The target was a Spore coat protein U/FanG domain-containing protein from Deinococcus, possibly a single domain of it: MRRTLFLSLLAPTLLGSALAASPAVTSVTVNATVDDICEITSPTSIDFTYQAANPDAAQGTALVQLRCNQDTVPFLGYWDNTQWKADGSLDLKNGNNLLNIVLATDEDATPTTGAAGTGSHYTYGVRATAKPGQWAASNGAYTAVVDYYIGW

The starting minibinder had 65 residues: QHIFPPYSMIGEVEGDNWTAFIFKNVERFRVVVKRRTDGKTEITKEVFPLTPEGEAEAREYARNQ

Modelled complex:
């Protein structure tokens, strides 16, 4: 009959039990990326009148207005060139009738004031120029739709 | 209001944390570099003469960002 007198050895040291405390806790890191974004806030058109007898070029101007998220700065305004002729001009159309123009834009944005908390605000000036002496342009309304890009 | 002649984009070069855009008008080439470092965006702009040598310089500048 061997009584195992090792019962006194069954009192384990539980000093490490603090690792099992309730509640358990962990850290979860949350990461977000805010992308740069700009949007055109004022659709615009360039409007002007033309008279072939005028010795001066006809011109029209407009402002493209734009809003970006805070501190985003656009780097260039530029025209789509798919309608351009080899000399960099394009034709406004009235049916089969044409009025030749050149488009231009400000290279850099002009900062403008917006309401607090509405991001960063800018304008780009745009211009259309029609050379004098276009006697073949019949009377009427001449139109082109040209995409304008702002890189940011 | 100052108006430059219209630009067209003639090239784009992409790197690890940057993109270079190559523009041409009737007067010059312009390279715009957008670089993102530590969540910050930096934009730099360089101009090059409208010559074969100027185009080569613009394209080399764009590639070596």
């Amino acid at each position: 009959m061997r009584r195992t007198l090792f019962l006194s050895l069954l009192a384990p040291t539980l000093l490490g039990s603090a690792l099992a405390a309730s509640p358990a806790v962990t850290s979860v890191t949350v990461n977000a990326t805010v992308d740069d974004i700009c949007e055109i806030t004022s659709p615009t058109s360039i409007d002007f009148t033309y008279q072939a007898a005028n010795p001066d070029a006809a011109q029209g101007t407009a402002l493209v207005q734009l809003r970006c998220n805070q501190d985003t700065v656009p780097f260039l305004g530029y025209w789509d060139n798919t309608q351009w002729k080899a000399d960099g001009s394009l034709d406004l159309k009235n049916g089969n009738n044409l009025l030749n123009i050149v488009l231009a834009t400000d290279e850099d944005a002009t900062p403008t004031t917006g309401a607090a908390g509405t991001g960063s605000h800018y304008t780009y000036g745009v211009r259309a120029t029609a050379k004098p002496g276009q006697w073949a342009a019949s009377n009427g309304a001449y139109t082109a739709v040209v995409d304008y890009y702002i890189g940011w | 209001q100052h108006i430059f002649p219209p630009y067209s984009m003639i090239g784009e070069v992409e790197g690890d944390n940057w993109t270079a855009f190559i523009f041409k008008n009737v007067e010059r080439f312009r390279v715009v570099v957008k670089r993102r470092t530590d969540g910050k965006t930096e934009i730099t702009k360089e101009v090059f003469p409208l010559t074969p040598e100027g185009e080569a310089e613009a394209r080399e500048y764009a590639r070596n960002q």

The site lay on target strands carrying F75 to W79, L103 to D106 and G125 to R127, and on the neighbouring loops. It mixed aromatic side chains, including F75, Y78, W79 and W84, with acidic ones such as D35, D36, E107 and D108. The starting binder could not be placed on the target with confidence. All structures and effects on binding here were computed, so they are presumably sensible guesses, but none was measured.

## Design 1: Y7->W/K34->M

The paired swap Y7->W/K34->M was predicted to be harmful. It enlarged an aromatic residue in the binder's N-terminal loop and removed a positive charge from its third strand. Neither version had a reliable placement, so contacts could not explain the loss. The start remained the incumbent.

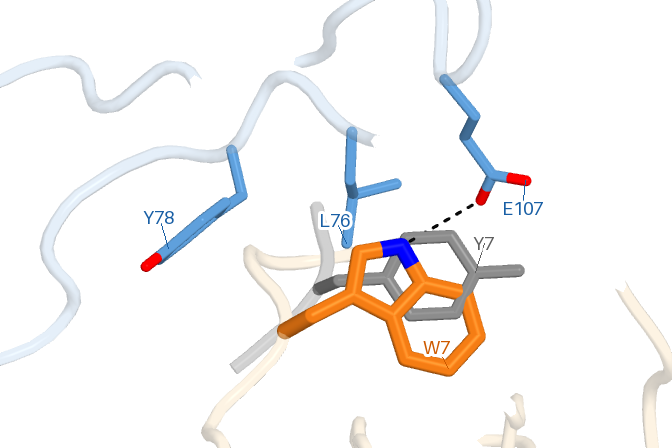
Y7->W, with the old side chain in gray, the new one in orange and target residues L76, Y78 and E107 in blue. The close-ups each come from a single predicted structure, whose polar contacts are dashed; the text counts only contacts that most of the models share.

## Design 2: F21->M

F21->M was predicted to be harmless, ranking about level with the start. A flexible hydrophobic chain replaced a ring on the binder's second strand, but the binding geometry stayed uncertain and the swap was not kept.

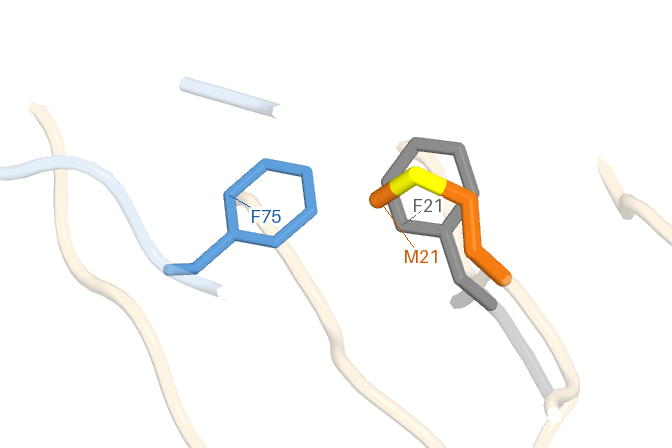
F21->M beside target F75.

## Design 3: H2->N/R28->Y

The prediction for H2->N/R28->Y was neutral as well. An amide near the binder's N-terminus and an aromatic ring in place of a charge on its third strand still left it without a settled position. The incumbent was unchanged.

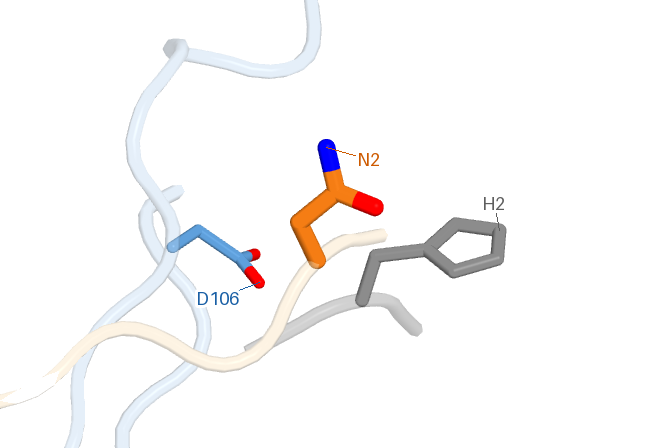
H2->N with target D106.

## Design 4: F4->V/I43->M

F4->V/I43->M was predicted to be very helpful and became the incumbent. The binder now had a defined position. Its V4 formed a backbone-to-backbone hydrogen bond with target T105 and rested against E107, while its M43, on the fourth strand, met target F75.

Valine is small and beta-branched, and it favors an extended backbone, which may have helped the loop lie along the target strand. This design alone could not apportion the credit between the swaps.

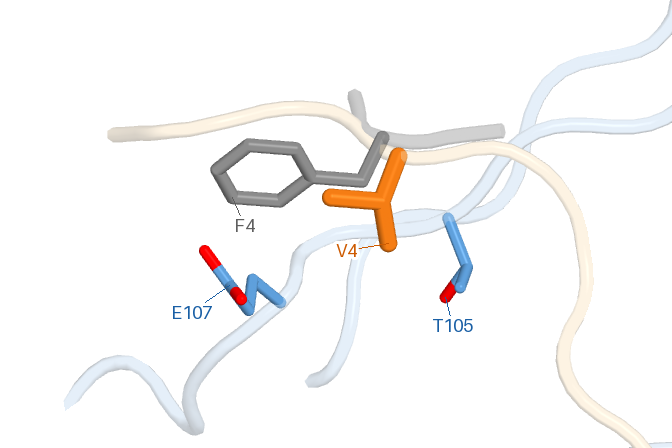
F4->V with target T105 and E107.

## Design 5: I3->Y/P6->F

Against the new incumbent, I3->Y/P6->F was predicted to be harmful and was dropped. Binder I3 had touched target T105 and D106. The tyrosine kept T105, left D106 and reached A104 and G125 to R127. Binder P6 had nestled against target W79, W84 and L103, and phenylalanine retained these while adding G88 and a backbone hydrogen bond with L103.

Elsewhere, binder Q1 moved its hydrogen bond from target D108 to D106, and binder Y7 and R30 gained bonds to target E107. The added contacts did not account for the decline, though losing proline's rigidity may have contributed.

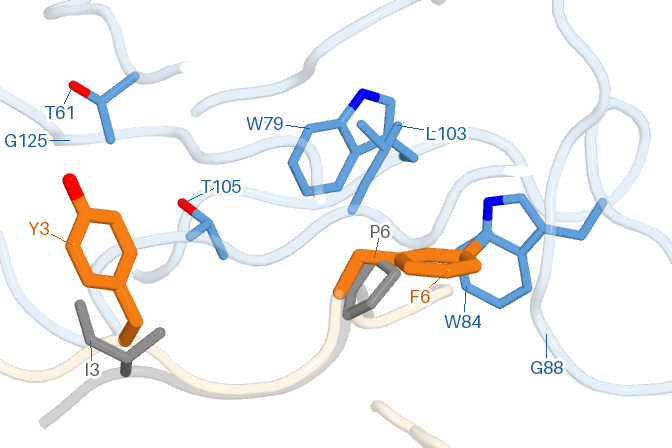
P6->F and I3->Y among target T61, W79, W84, G88, L103, T105 and G125.

## Design 6: P6->V/F23->Y

P6->V/F23->Y was predicted to be very harmful, so the incumbent stood. Binder V6 kept the proline's partners, added target A104 and T105, and paired its backbone with L103. Binder Y23 covered target F75, L76 and Y78 just as phenylalanine had, and binder R30 gained a hydrogen bond to the target's E107 backbone.

Again the contacts showed no obvious loss. A looser loop, a hydroxyl pressed into a hydrophobic patch, or both could have been responsible.

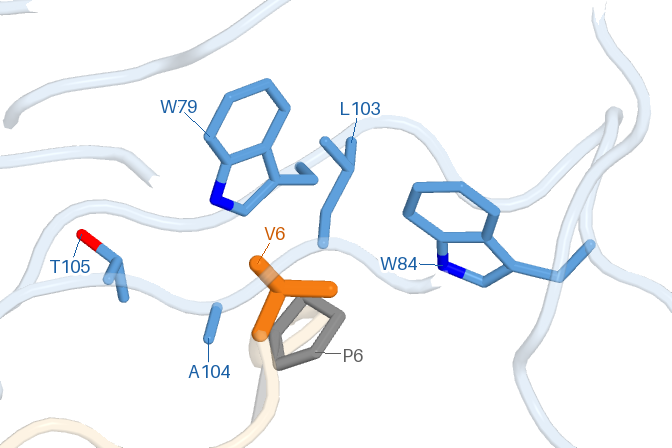
P6->V with target W79, W84, L103, A104 and T105.

## Design 7: M43->I

Restoring the starting residue with M43->I was predicted to be helpful, and the swap was carried forward. Both side chains lay against target F75. Isoleucine's preference for strands and its lower flexibility may have made it a steadier support for that ring.

The incumbent now differed from the start only by F4->V, which tied the large gain in design 4 to the valine.

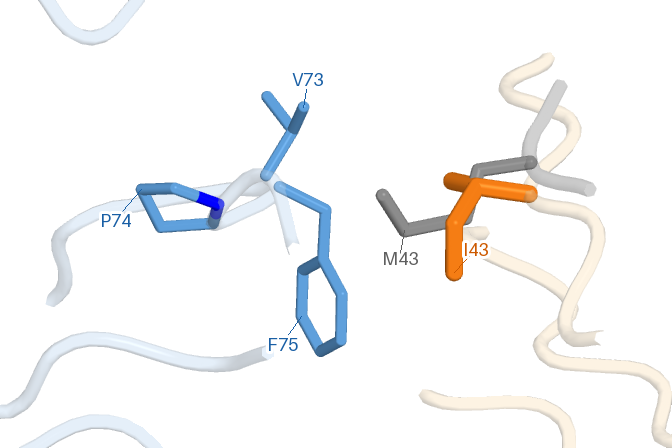
M43->I near target V73, P74 and F75.

## Design 8: V4->K/R36->I

The combination V4->K/R36->I was predicted to be very harmful and was discarded. Binder K4 still touched target E107 but lacked the backbone hydrogen bond with T105. Binder I36 gave up the arginine's salt bridge to target D35 and found no lasting partner.

A new contact from binder Y7 to target E107 and a salt bridge from binder R30 to target D108 did not compensate. The lost backbone pairing was a plausible cause, although the swaps were not tested apart.

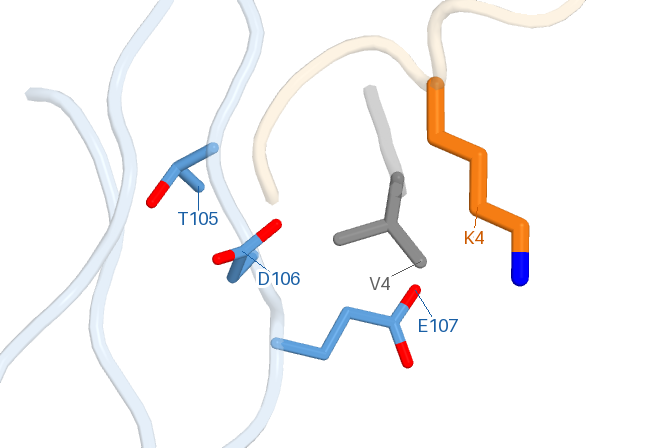
V4->K alongside target T105, D106 and E107.

## Design 9: I3->M/S8->V

I3->M/S8->V was predicted to be helpful, and both swaps entered the incumbent. Where binder I3 had touched only target D106, methionine spread across A104 to D106 and G125 to R127. On the binder's first strand, V8 stayed against target N81 but gave up the serine's hydrogen bond to the W79 backbone.

A long, pliable chain may have suited the surface spanning those target strands, and valine may have steadied the binder's own strand. Either could have supplied the gain.

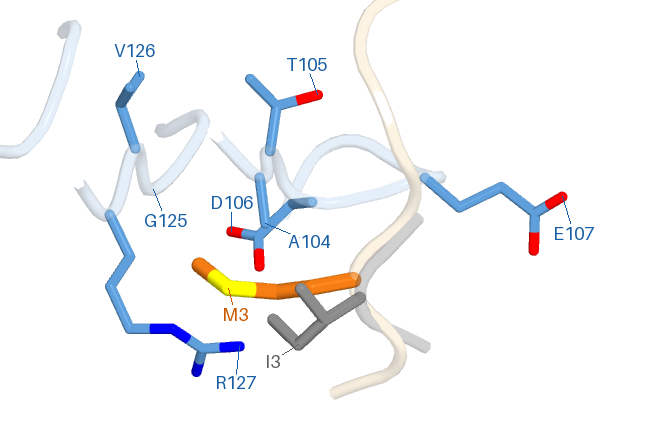
I3->M with target A104 to E107 and G125 to R127.

## Design 10: Q1->K/Y7->F

Q1->K/Y7->F came out as harmful in the prediction and was not kept. Binder K1 remained against target D106 but lost the glutamine's hydrogen bonds to T110 and the D108 backbone. Binder F7 preserved the tyrosine's contact with target L76 and its backbone pairing with W79.

The visible losses were at position 1, suggesting that a positive charge was a poor substitute for the amide even beside acidic residues. A cost from removing the tyrosine hydroxyl could not be excluded.

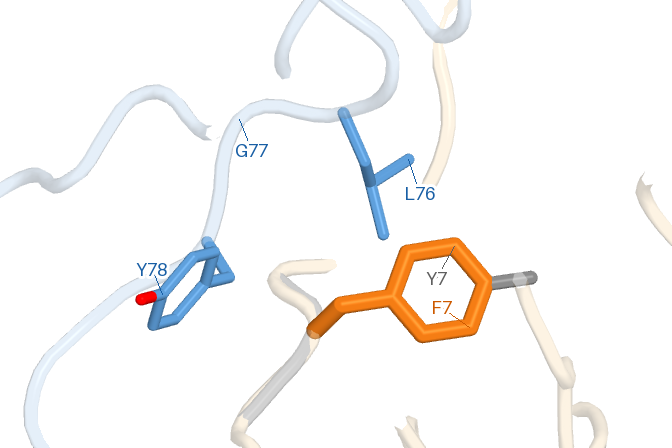
Y7->F beside target L76, G77 and Y78.

## Design 11: K45->G

Removing a side chain with K45->G was predicted to be harmless. Binder K45 had leaned on target F75, hydrogen-bonded to its backbone and formed a salt bridge with D108. Glycine did none of this, while binder R36 gained a salt bridge to target D35. The lysine's contacts may have been worth little on balance, or the new bridge may have offset them. The incumbent kept K45.

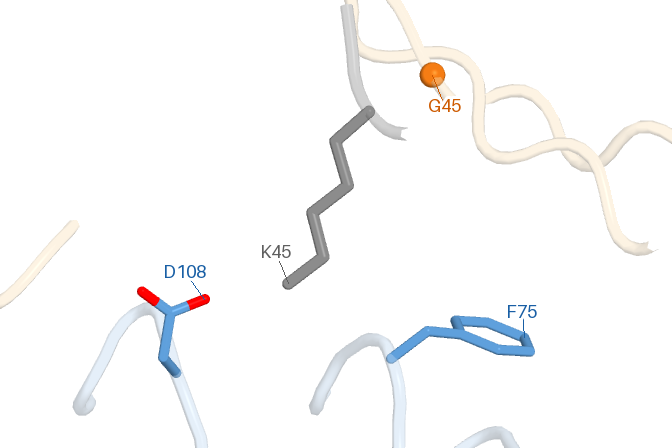
K45->G with target F75 and D108.

## Design 12: M3->Y/P6->W

M3->Y/P6->W was predicted to be very harmful and was rejected. Binder Y3 held the methionine's partners except target D106. Binder W6 still met target W79 and W84 but exchanged L103 for G88.

Other binder residues lost contacts too: Q1 its hydrogen bond to target T110, Y7 its backbone pairing with target W79, and M9 its hold on target Y78. Binder Y7, R28 and R30 gained polar links to target E107. The pattern suggested that the bulky rings had displaced the N-terminal segment.

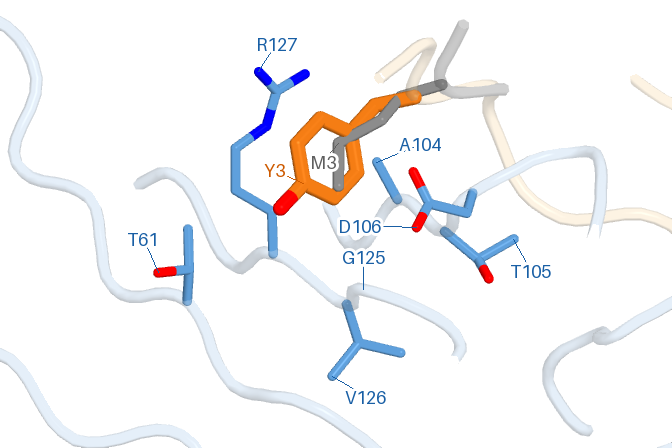
M3->Y with target T61, A104 to D106 and G125 to R127.

## Design 13: R36->K

The conservative swap R36->K was predicted to be harmless. Binder R36 had only grazed target T33, V34 and D35, whereas lysine formed a salt bridge with D35. Ion pairs compete with water, which may be why this one brought no clear benefit. The incumbent stayed.

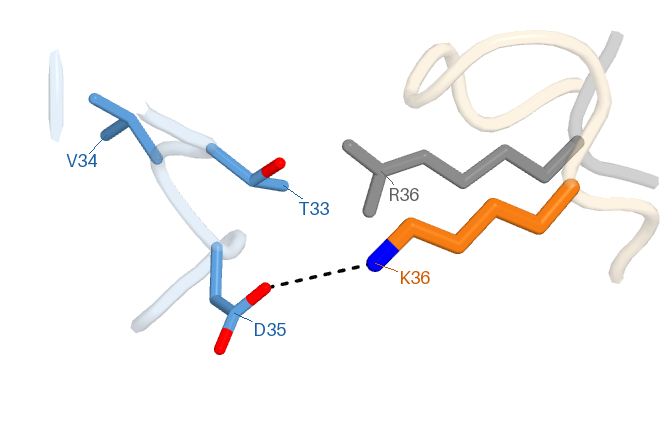
R36->K near target T33, V34 and D35.

## Design 14: T41->V

T41->V made little predicted difference and was not adopted. Binder T41 had hydrogen-bonded to target D36, which the similarly shaped valine, lacking a hydroxyl, merely brushed. Binder K34 picked up a salt bridge with the same aspartate, perhaps replacing the lost bond.

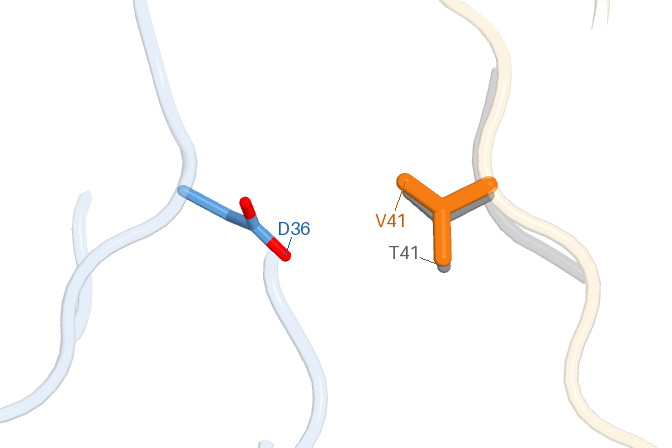
T41->V beside target D36.

## Design 15: V32->I

Adding a carbon through V32->I was predicted to be harmless. Binder V32 had touched target F75, and isoleucine reached L76 as well, while binder R36 gained a salt bridge to target D35. The patch seemed to accept the extra bulk without rewarding it, and V32 was retained.

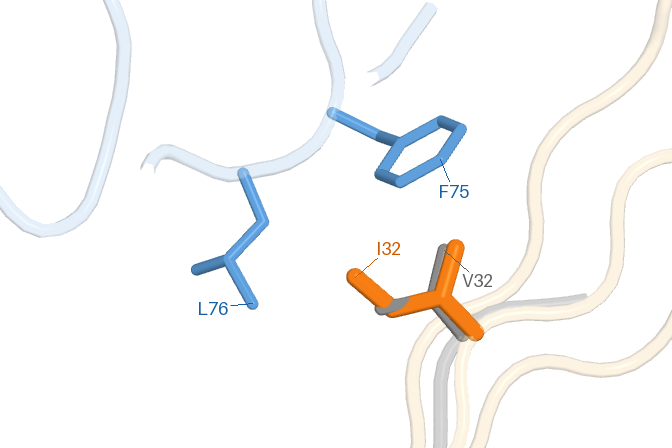
V32->I with target F75 and L76.

## Design 16: M9->L

M9->L was also predicted to be neutral, leaving the incumbent in place. Either side chain sat against target Y78, suggesting that this ring needed a medium-sized hydrophobic partner more than methionine in particular.

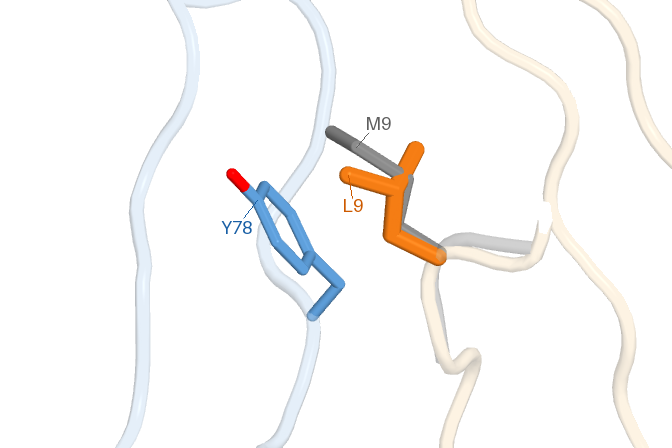
M9->L next to target Y78.

## Design 17: V26->P

V26->P was predicted to be harmful and was dropped. Binder V26, in the loop between the second and third strands, had skimmed target A86, D87 and G88, and proline made no persistent contact. So faint a contact hardly explained the decline, and proline may instead have strained the binder's turn.

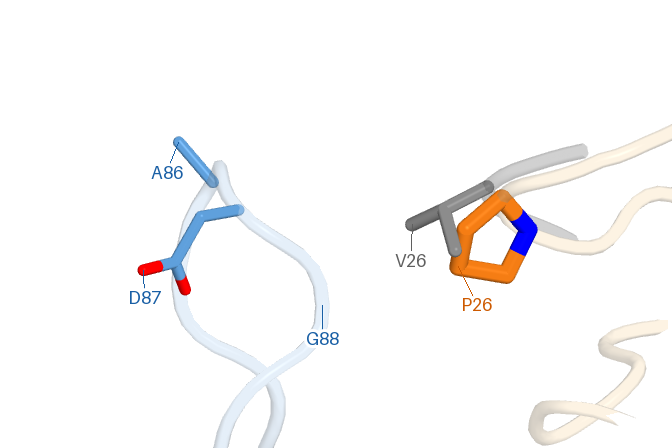
V26->P with target A86, D87 and G88.

## The final incumbent

Design 9 was the best overall. It carried I3->M/F4->V/S8->V relative to the start, ranked far above it and had a confidently predicted interface.

Its sequence was: QHMVPPYVMIGEVEGDNWTAFIFKNVERFRVVVKRRTDGKTEITKEVFPLTPEGEAEAREYARNQ

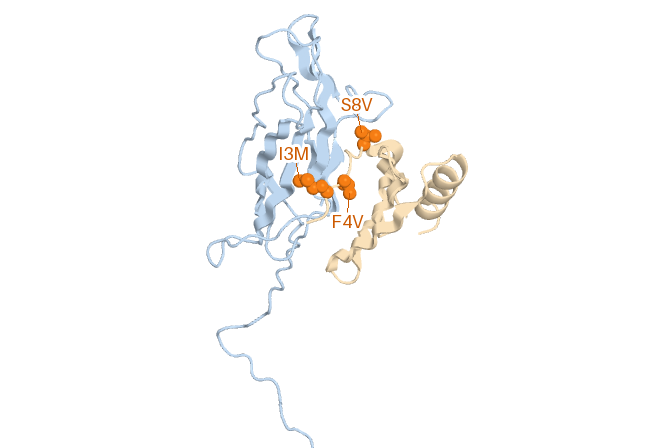
The final complex, with the target in pale blue, the binder in pale orange and side chains that differ from the start as orange spheres.

## What the target wanted

The predictions favored a binder whose N-terminal segment paired its backbone with the target's, joining binder H2, V4 and Y7 to target E107, T105 and W79 respectively. Compact, beta-branched valine in place of phenylalanine at position 4 gave the clearest gain. The best binder also had a hydrogen-bonding amide at 1, a flexible hydrophobic chain at 3, proline at 6 against target W79 and W84, and valine at 8, although these preferences came only from paired swaps.

On the binder's sheet, hydrophobic M9, F21, F23, V32 and I43 covered the target patch of F75, L76 and Y78. Isoleucine was favored over methionine at 43, while 9 and 32 tolerated similar hydrophobic residues. Polar binder residues R30, K34, T41 and K45 completed the interface, but single swaps at 36, 41 and 45 mattered little.

The predictions argued against proline at binder position 26. Less directly, they disfavored lysine at 1 or 4, tyrosine at 3 or 23, and replacing P6, since each occurred in a harmful pair. Extra contacts or charges complementary to the target were not enough by themselves to improve predicted binding.